User: A leucine lies on a helix in the binding site of TraR, a conjugal transfer protein from Pseudoalteromonas. I want to understand how a 70-residue minibinder fits against it and its neighbours.

The target is: MNSKQTRHFQDQLECELFTVRQALLAELKQSSQNFAGELAKLLEQSSPAKWLDITAEHINPQQYPHVQRLLKLEAALCQIDIGQFGYCCDCEAQLDANAIQTDPTIQRCRKCALRHT

The starting binder is: SGQPERQMLRLIERIGDPAAREEVRSLIRSGNFPLAARVVNRELGTDTPENNRRVARLAKIYAAALLERQ

A model of the two together, with the target as the first chain:
């Protein structure tokens, strides 16, 4: 994958990251649970880059799809940073272009993904 | 790619203390990647800001790979 294509996916990932961060904050503010209001205040007082770390200290990510999506988005950006974006994390084969365009956060090729089901 | 995931597994396997290995796995599952990196580098004697940032990135990628298996 060339640097122009990588930049395109990076921009897409960062755009979705902003959207999902806003959705998480809105969900916490609308919750009737006391911890959610406190967590929303902590997030507003900190850098958005720290939001995944902060939420992990207060909630179970398995119960919050927005947190799971944040993790996938940040992991994909980490893969861009280290030059591994677009390659399967198991077999290192280049990922299918259509699959990456559908969801740029995938980490496994179809073959390796089936082995884990 | 499988290289970051394998790097993270190899780092965990190098930790001699079984309790610390389990602590790292637990911190990764709960999403506390900075602390997971600090435990890894403390146990391996490689605790520098650069290594902590590197290992935290690997831990984040590894955690996302675990989500895909579920």

Reply: All structures and outcomes here are computed predictions, with none measured by experiment. Each mutant alters the current lead, meaning the best binder so far, and is compared with it.

User: Does serine in place of Gln3, with aspartate in place of Glu68, improve predicted binding?

Reply: No, it is on a par. Ser3 gains hydrogen bonds with the target's Cys89 and Glu92, while Asp68 gives up target Gln107 and Arg108 for a salt bridge with Lys72. Gains and losses may cancel.

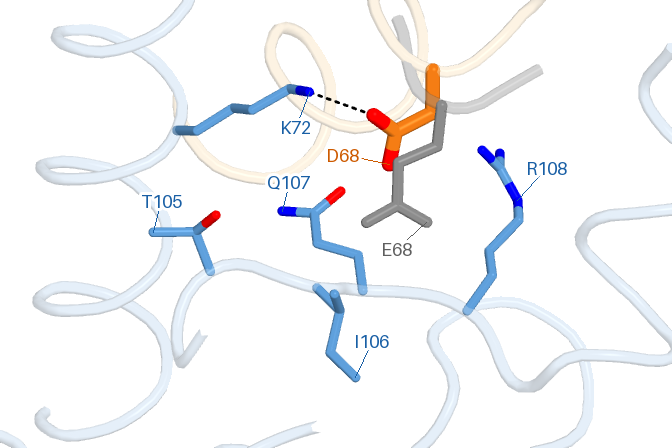
Aspartate (orange) in place of Glu68 (gray), with target residues including Lys72, Gln107 and Arg108 in blue. Throughout, dashed lines are the polar contacts of just the one model drawn; some don't hold up in repeat predictions, and the text doesn't count them.

User: What does glycine in place of Ser1 do to modelled affinity?

Reply: It leaves it about unchanged. Either residue only grazes the target's Glu92.

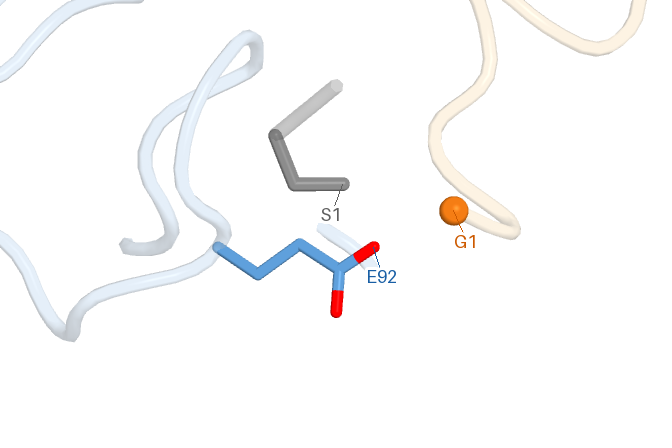
Glycine in place of Ser1 near target Glu92, with the old binder laid onto the new pose.

User: Is tryptophan in place of Ala63 bad news?

Reply: Yes, predicted binding falls. Ala63, on the binder's fourth helix, rests against the target's Leu71, and the mutant cannot be placed with confidence. The bulky ring probably lacks room.

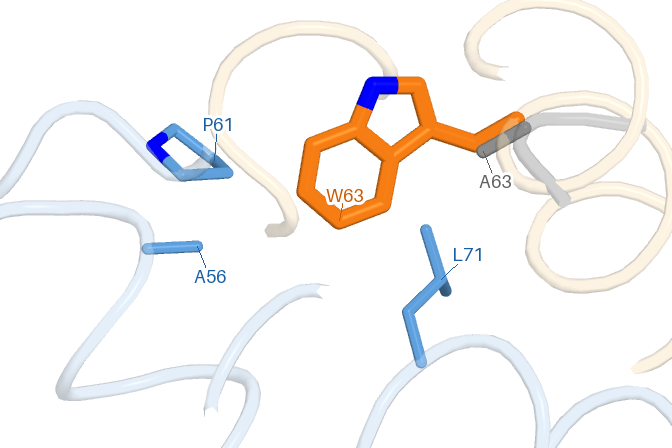
Tryptophan in place of Ala63, with target Ala56, Pro61 and Leu71.

User: Is leucine in place of Ala64, with valine in place of Glu68, an improvement?

Reply: No, a large predicted regression. Ala64 lies lightly against target Leu71, Lys72, Ala75 and Gln107, and Glu68 bonds with Gln107 and Arg108. The mutant has no reliable bound arrangement. Crowding by leucine is plausible, but neither change is isolated.

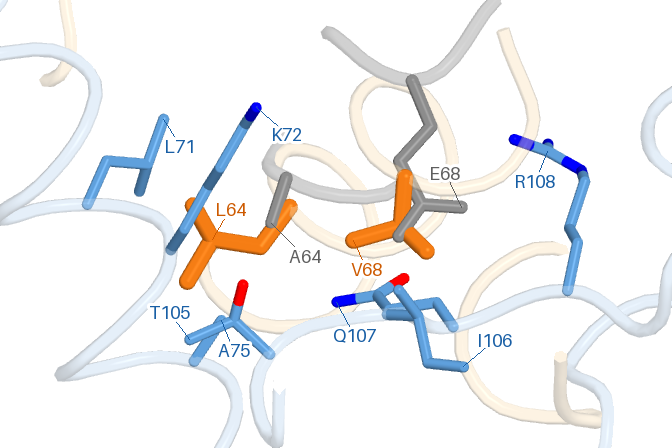
Leucine in place of Ala64 and valine in place of Glu68, laid onto the earlier pose, with target Leu71, Ala75 and Gln107.

User: Tighter or looser with tyrosine in place of Gly31?

Reply: Much tighter, by prediction, and this becomes the current lead. Gly31, in a binder loop, hardly reaches the target's Asp53 and Ala56, whereas tyrosine lies against Pro61, Val67 and Leu71. Covering that hydrophobic patch likely explains the gain. The binder's Ala64 also settles onto Leu71 as its Leu67 leaves it, and its Ala65 loses a hydrogen bond to target Gln107.

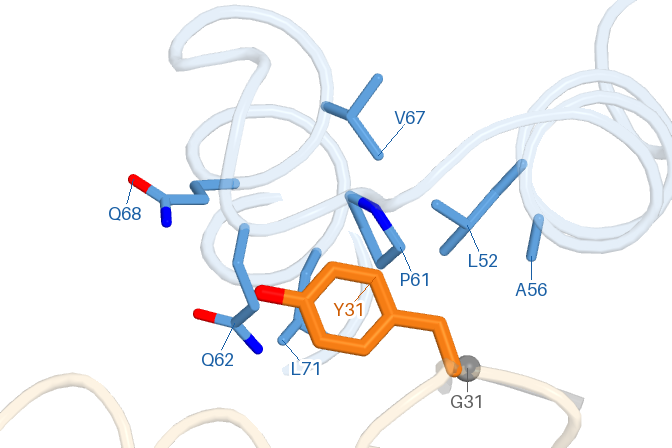
Tyrosine in place of Gly31, with target Pro61, Val67 and Leu71.

User: Does valine in place of Glu5 improve on the current lead?

Reply: Yes, predicted binding improves, and the change is kept. Glu5 forms a salt bridge with the target's Arg108 but also sits near its negatively charged Asp90. Valine instead nestles against target Cys89. Relief from repulsion and new nonpolar contact seem to outweigh the lost bridge.

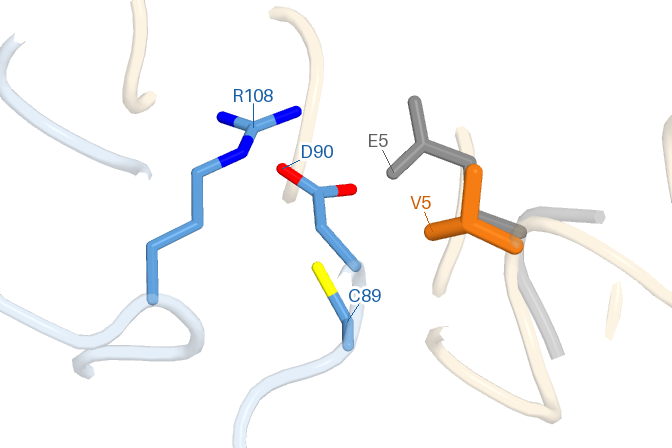
Valine in place of Glu5, with target Cys89, Asp90 and Arg108.

User: What does alanine in place of Arg57 do?

Reply: It leaves expected affinity about the same. Both residues touch the target's Cys78, so the long, charged side chain appears dispensable.

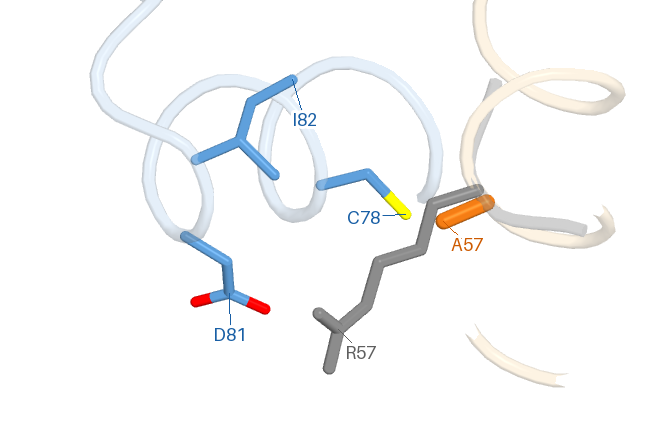
Alanine in place of Arg57, with target Cys78, Asp81 and Ile82.

User: Is arginine in place of Tyr31, with glutamine in place of Glu68, bad news?

Reply: Yes, it is bad news for predicted binding. Arg31 reaches target Leu52 and Leu71 but abandons Pro61 and Val67. Gln68 keeps its hold on target Gln107 and adds a hydrogen bond to Thr105's backbone. Trading the ring for a charge on a hydrophobic patch is the likelier cause, though the changes come together.

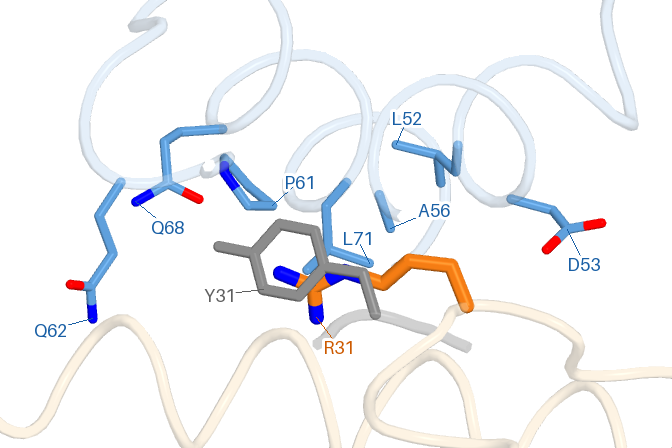
Arginine in place of Tyr31, with target Leu52, Pro61 and Leu71.

User: Does aspartate in place of Pro4 represent an improvement?

Reply: No, a large regression in modelled binding. Pro4, at the start of the binder's first helix, leans on target Ile82 and Gln84, while aspartate keeps only Ile82. A charge against that nonpolar side chain is probably costly, and proline's rigidity may matter too.

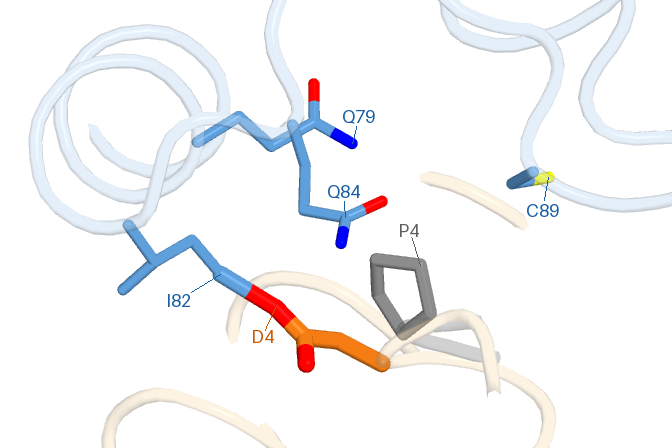
Aspartate in place of Pro4, with target Ile82 and Gln84.

User: Tighter or looser with threonine in place of Ala65 and aspartate in place of Glu68?

Reply: Neither, really, in the prediction. Thr65 keeps the backbone hydrogen bond to target Arg108 and adds contact with Cys89, Gln107 and Arg108. Asp68 trades target Gln107 for a salt bridge with Lys72. The extra contacts bring no evident net benefit.

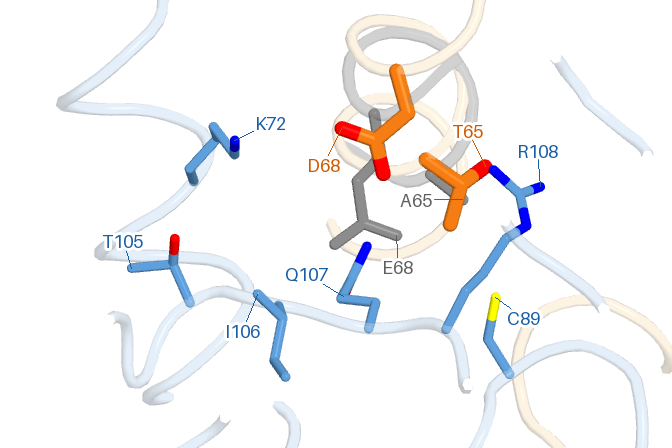
Threonine in place of Ala65 and aspartate in place of Glu68, with target Lys72, Cys89, Gln107 and Arg108.

User: Does glutamate in place of Arg57, with aspartate in place of Glu68, improve matters?

Reply: No, computed binding is on a par. Glu57 stays against target Cys78, and the like charge of nearby Asp81 seems tolerated. Here Asp68 retains the hydrogen bond to the target's Gln107 backbone.

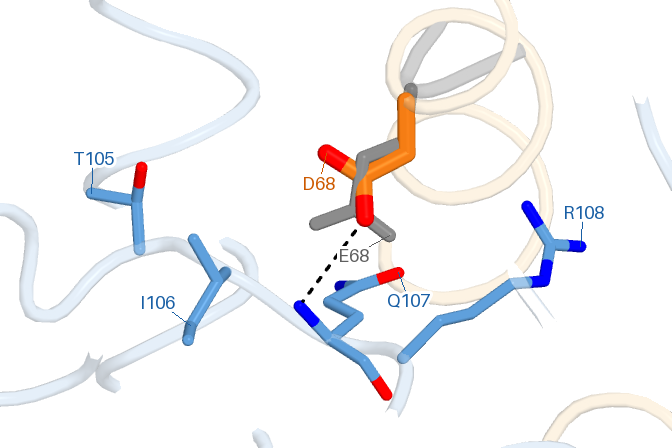
Aspartate in place of Glu68, with target Gln107 and Arg108.

User: What does glutamine in place of Arg29 do to predicted affinity?

Reply: It leaves it essentially unchanged. This position on the binder's second helix is peripheral: arginine skims target Gln62, and glutamine skims Pro61 and Gln62.

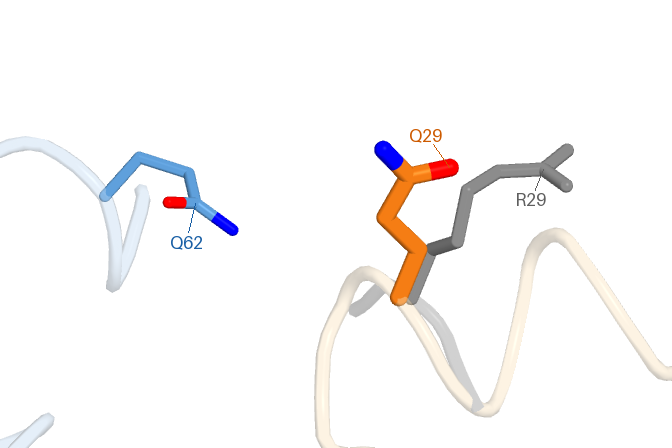
Glutamine in place of Arg29, with target Gln62.

User: Is glutamate in place of Leu67 bad news?

Reply: No, the prediction is neither good nor bad. Leucine's contact with target Gln68 and Lys72 gives way to a hydrogen bond with Gln62, while the binder's Tyr31 picks up Gln68. That looks like an even trade.

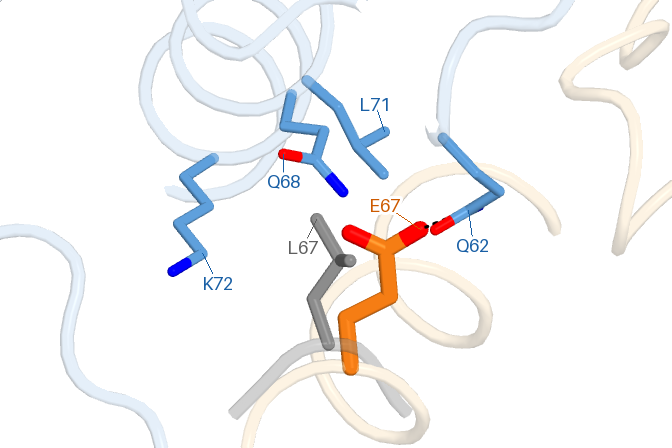
Glutamate in place of Leu67, with target Gln62, Gln68 and Lys72.

User: Is serine in place of Gln3, with alanine in place of Arg69, an improvement?

Reply: Yes, a predicted improvement, and both changes join the current lead. Gln3 simply rests on target Glu92, whereas Ser3 also touches Asp90 and hydrogen-bonds to the backbones of Cys89 and Asp90. The binder's Val5 gains a backbone-to-backbone bond with Cys89, and Ala69 keeps arginine's contact with target His116. Small, polar serine may let the chains draw closer, but neither change can claim the credit alone.

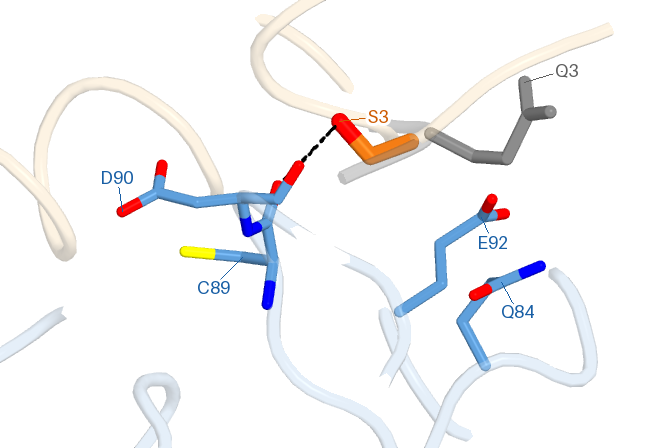
Serine in place of Gln3, with target Cys89, Asp90 and Glu92.

User: Tighter or looser with lysine in place of Arg57?

Reply: Neither, as modelled. Lysine keeps target Cys78 and adds a salt bridge with Asp81, again suggesting that charge matters little here.

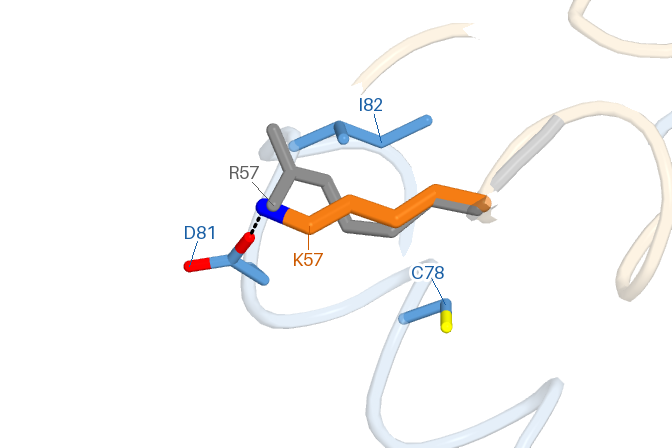
Lysine in place of Arg57, with target Cys78 and Asp81.

User: Does glycine in place of Tyr31, with alanine in place of Arg57, improve on the current lead?

Reply: No, predicted binding declines. Gly31 loses the ring's contacts with target Pro61, Val67 and Leu71, while Ala57 still meets Cys78. Since that alanine alone is neutral in an earlier lead, the missing tyrosine is probably responsible.

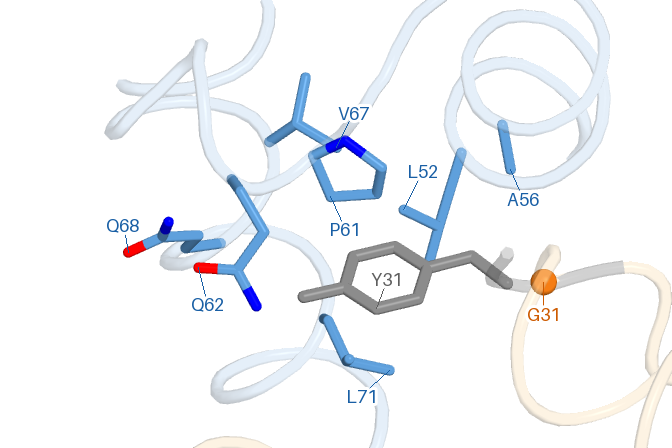
Glycine in place of Tyr31, with target Pro61, Val67 and Leu71.

User: What do isoleucine in place of Leu67 and aspartate in place of Glu68 do?

Reply: They lower expected affinity. Ile67 keeps target Gln68 but shifts from Lys72 to Leu71. Asp68 pairs with Lys72, losing hydrogen bonds to the target backbone at Gln107 and Arg108. Aspartate also appears in neutral mutants, so the cause could be isoleucine's branching, the lost bonds or both.

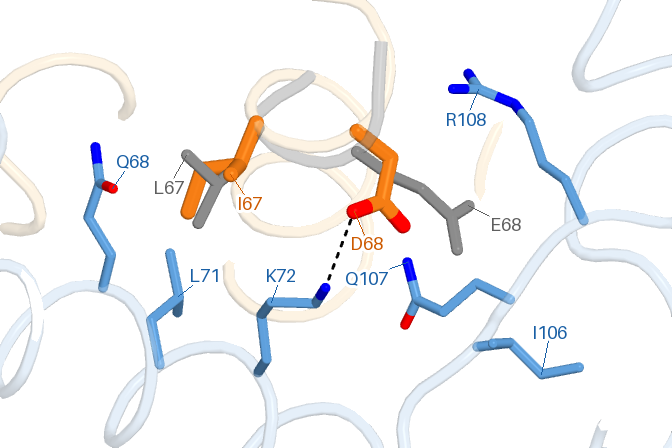
Isoleucine in place of Leu67 and aspartate in place of Glu68, with target Leu71, Lys72 and Gln107.

User: Is valine in place of Tyr31, with tyrosine in place of Glu68, bad news?

Reply: Yes, modelled binding weakens. Val31 touches target Leu52, Ala56 and Pro61 but misses Val67 and Leu71. Tyr68 lies against target Lys72 without glutamate's hydrogen bonds. Either loss could contribute.

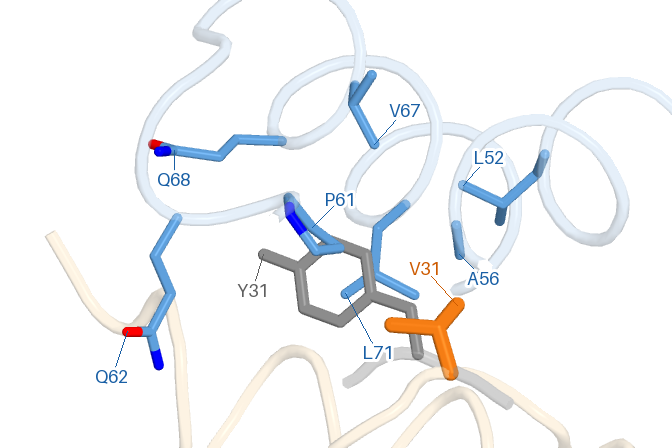
Valine in place of Tyr31, with target Leu52, Ala56, Pro61 and Leu71.

User: Is tyrosine in place of Leu67 an improvement?

Reply: No, a predicted regression. Both side chains sit against target Gln68 and Lys72, so the contacts do not explain the decline.

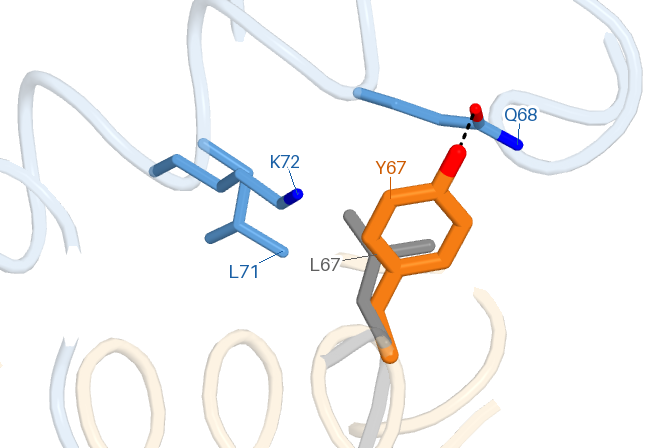
Tyrosine in place of Leu67, with target Gln68, Leu71 and Lys72.

User: Which design ranks highest overall?

Reply: The one with serine in place of Gln3, valine in place of Glu5, tyrosine in place of Gly31 and alanine in place of Arg69. It ranks far above the start, with a confidently predicted interface.

Its sequence is: SGSPVRQMLRLIERIGDPAAREEVRSLIRSYNFPLAARVVNRELGTDTPENNRRVARLAKIYAAALLEAQ

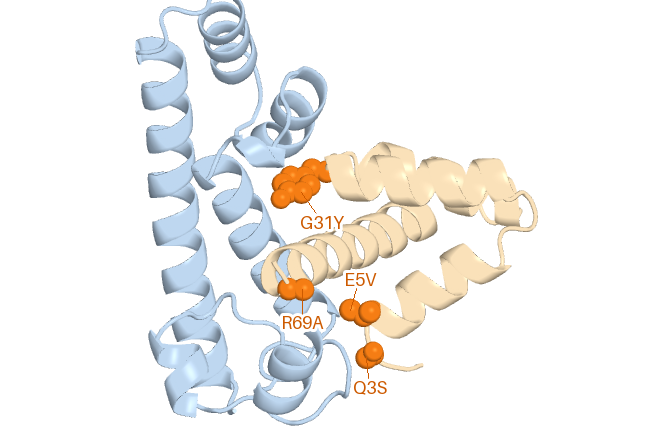
The whole final complex, with the target pale blue, the binder pale orange and side chains that differ from the start as orange spheres.

User: What does this target want from a binder?

Reply: The predictions favor tyrosine at binder position 31, covering the target's Pro61, Val67 and Leu71. Near the binder's beginning, they favor Pro4 against target Ile82 and nonpolar Val5 against Cys89. Ser3, bonding to the target's loop backbone, is favored in combination with Ala69.

Along the binder's fourth helix, they favor keeping small Ala63 and Ala64 against target Leu71. Glu68 reaches the target backbone at Gln107 and Arg108, though aspartate is sometimes tolerated. The binder's Lys60 pairs with target Glu74, its Ile61 meets Cys78 and Gln79, and on the third helix its Phe33 and Pro34 meet Leu71 and Asp53, but no mutant tests these.

Binder positions 1, 29 and 57 tolerate the changes tried, and position 67 accepts leucine or glutamate. The predictions argue against bulk at 63 and possibly 64, aspartate at 4, tyrosine at 67 and giving up the ring at 31.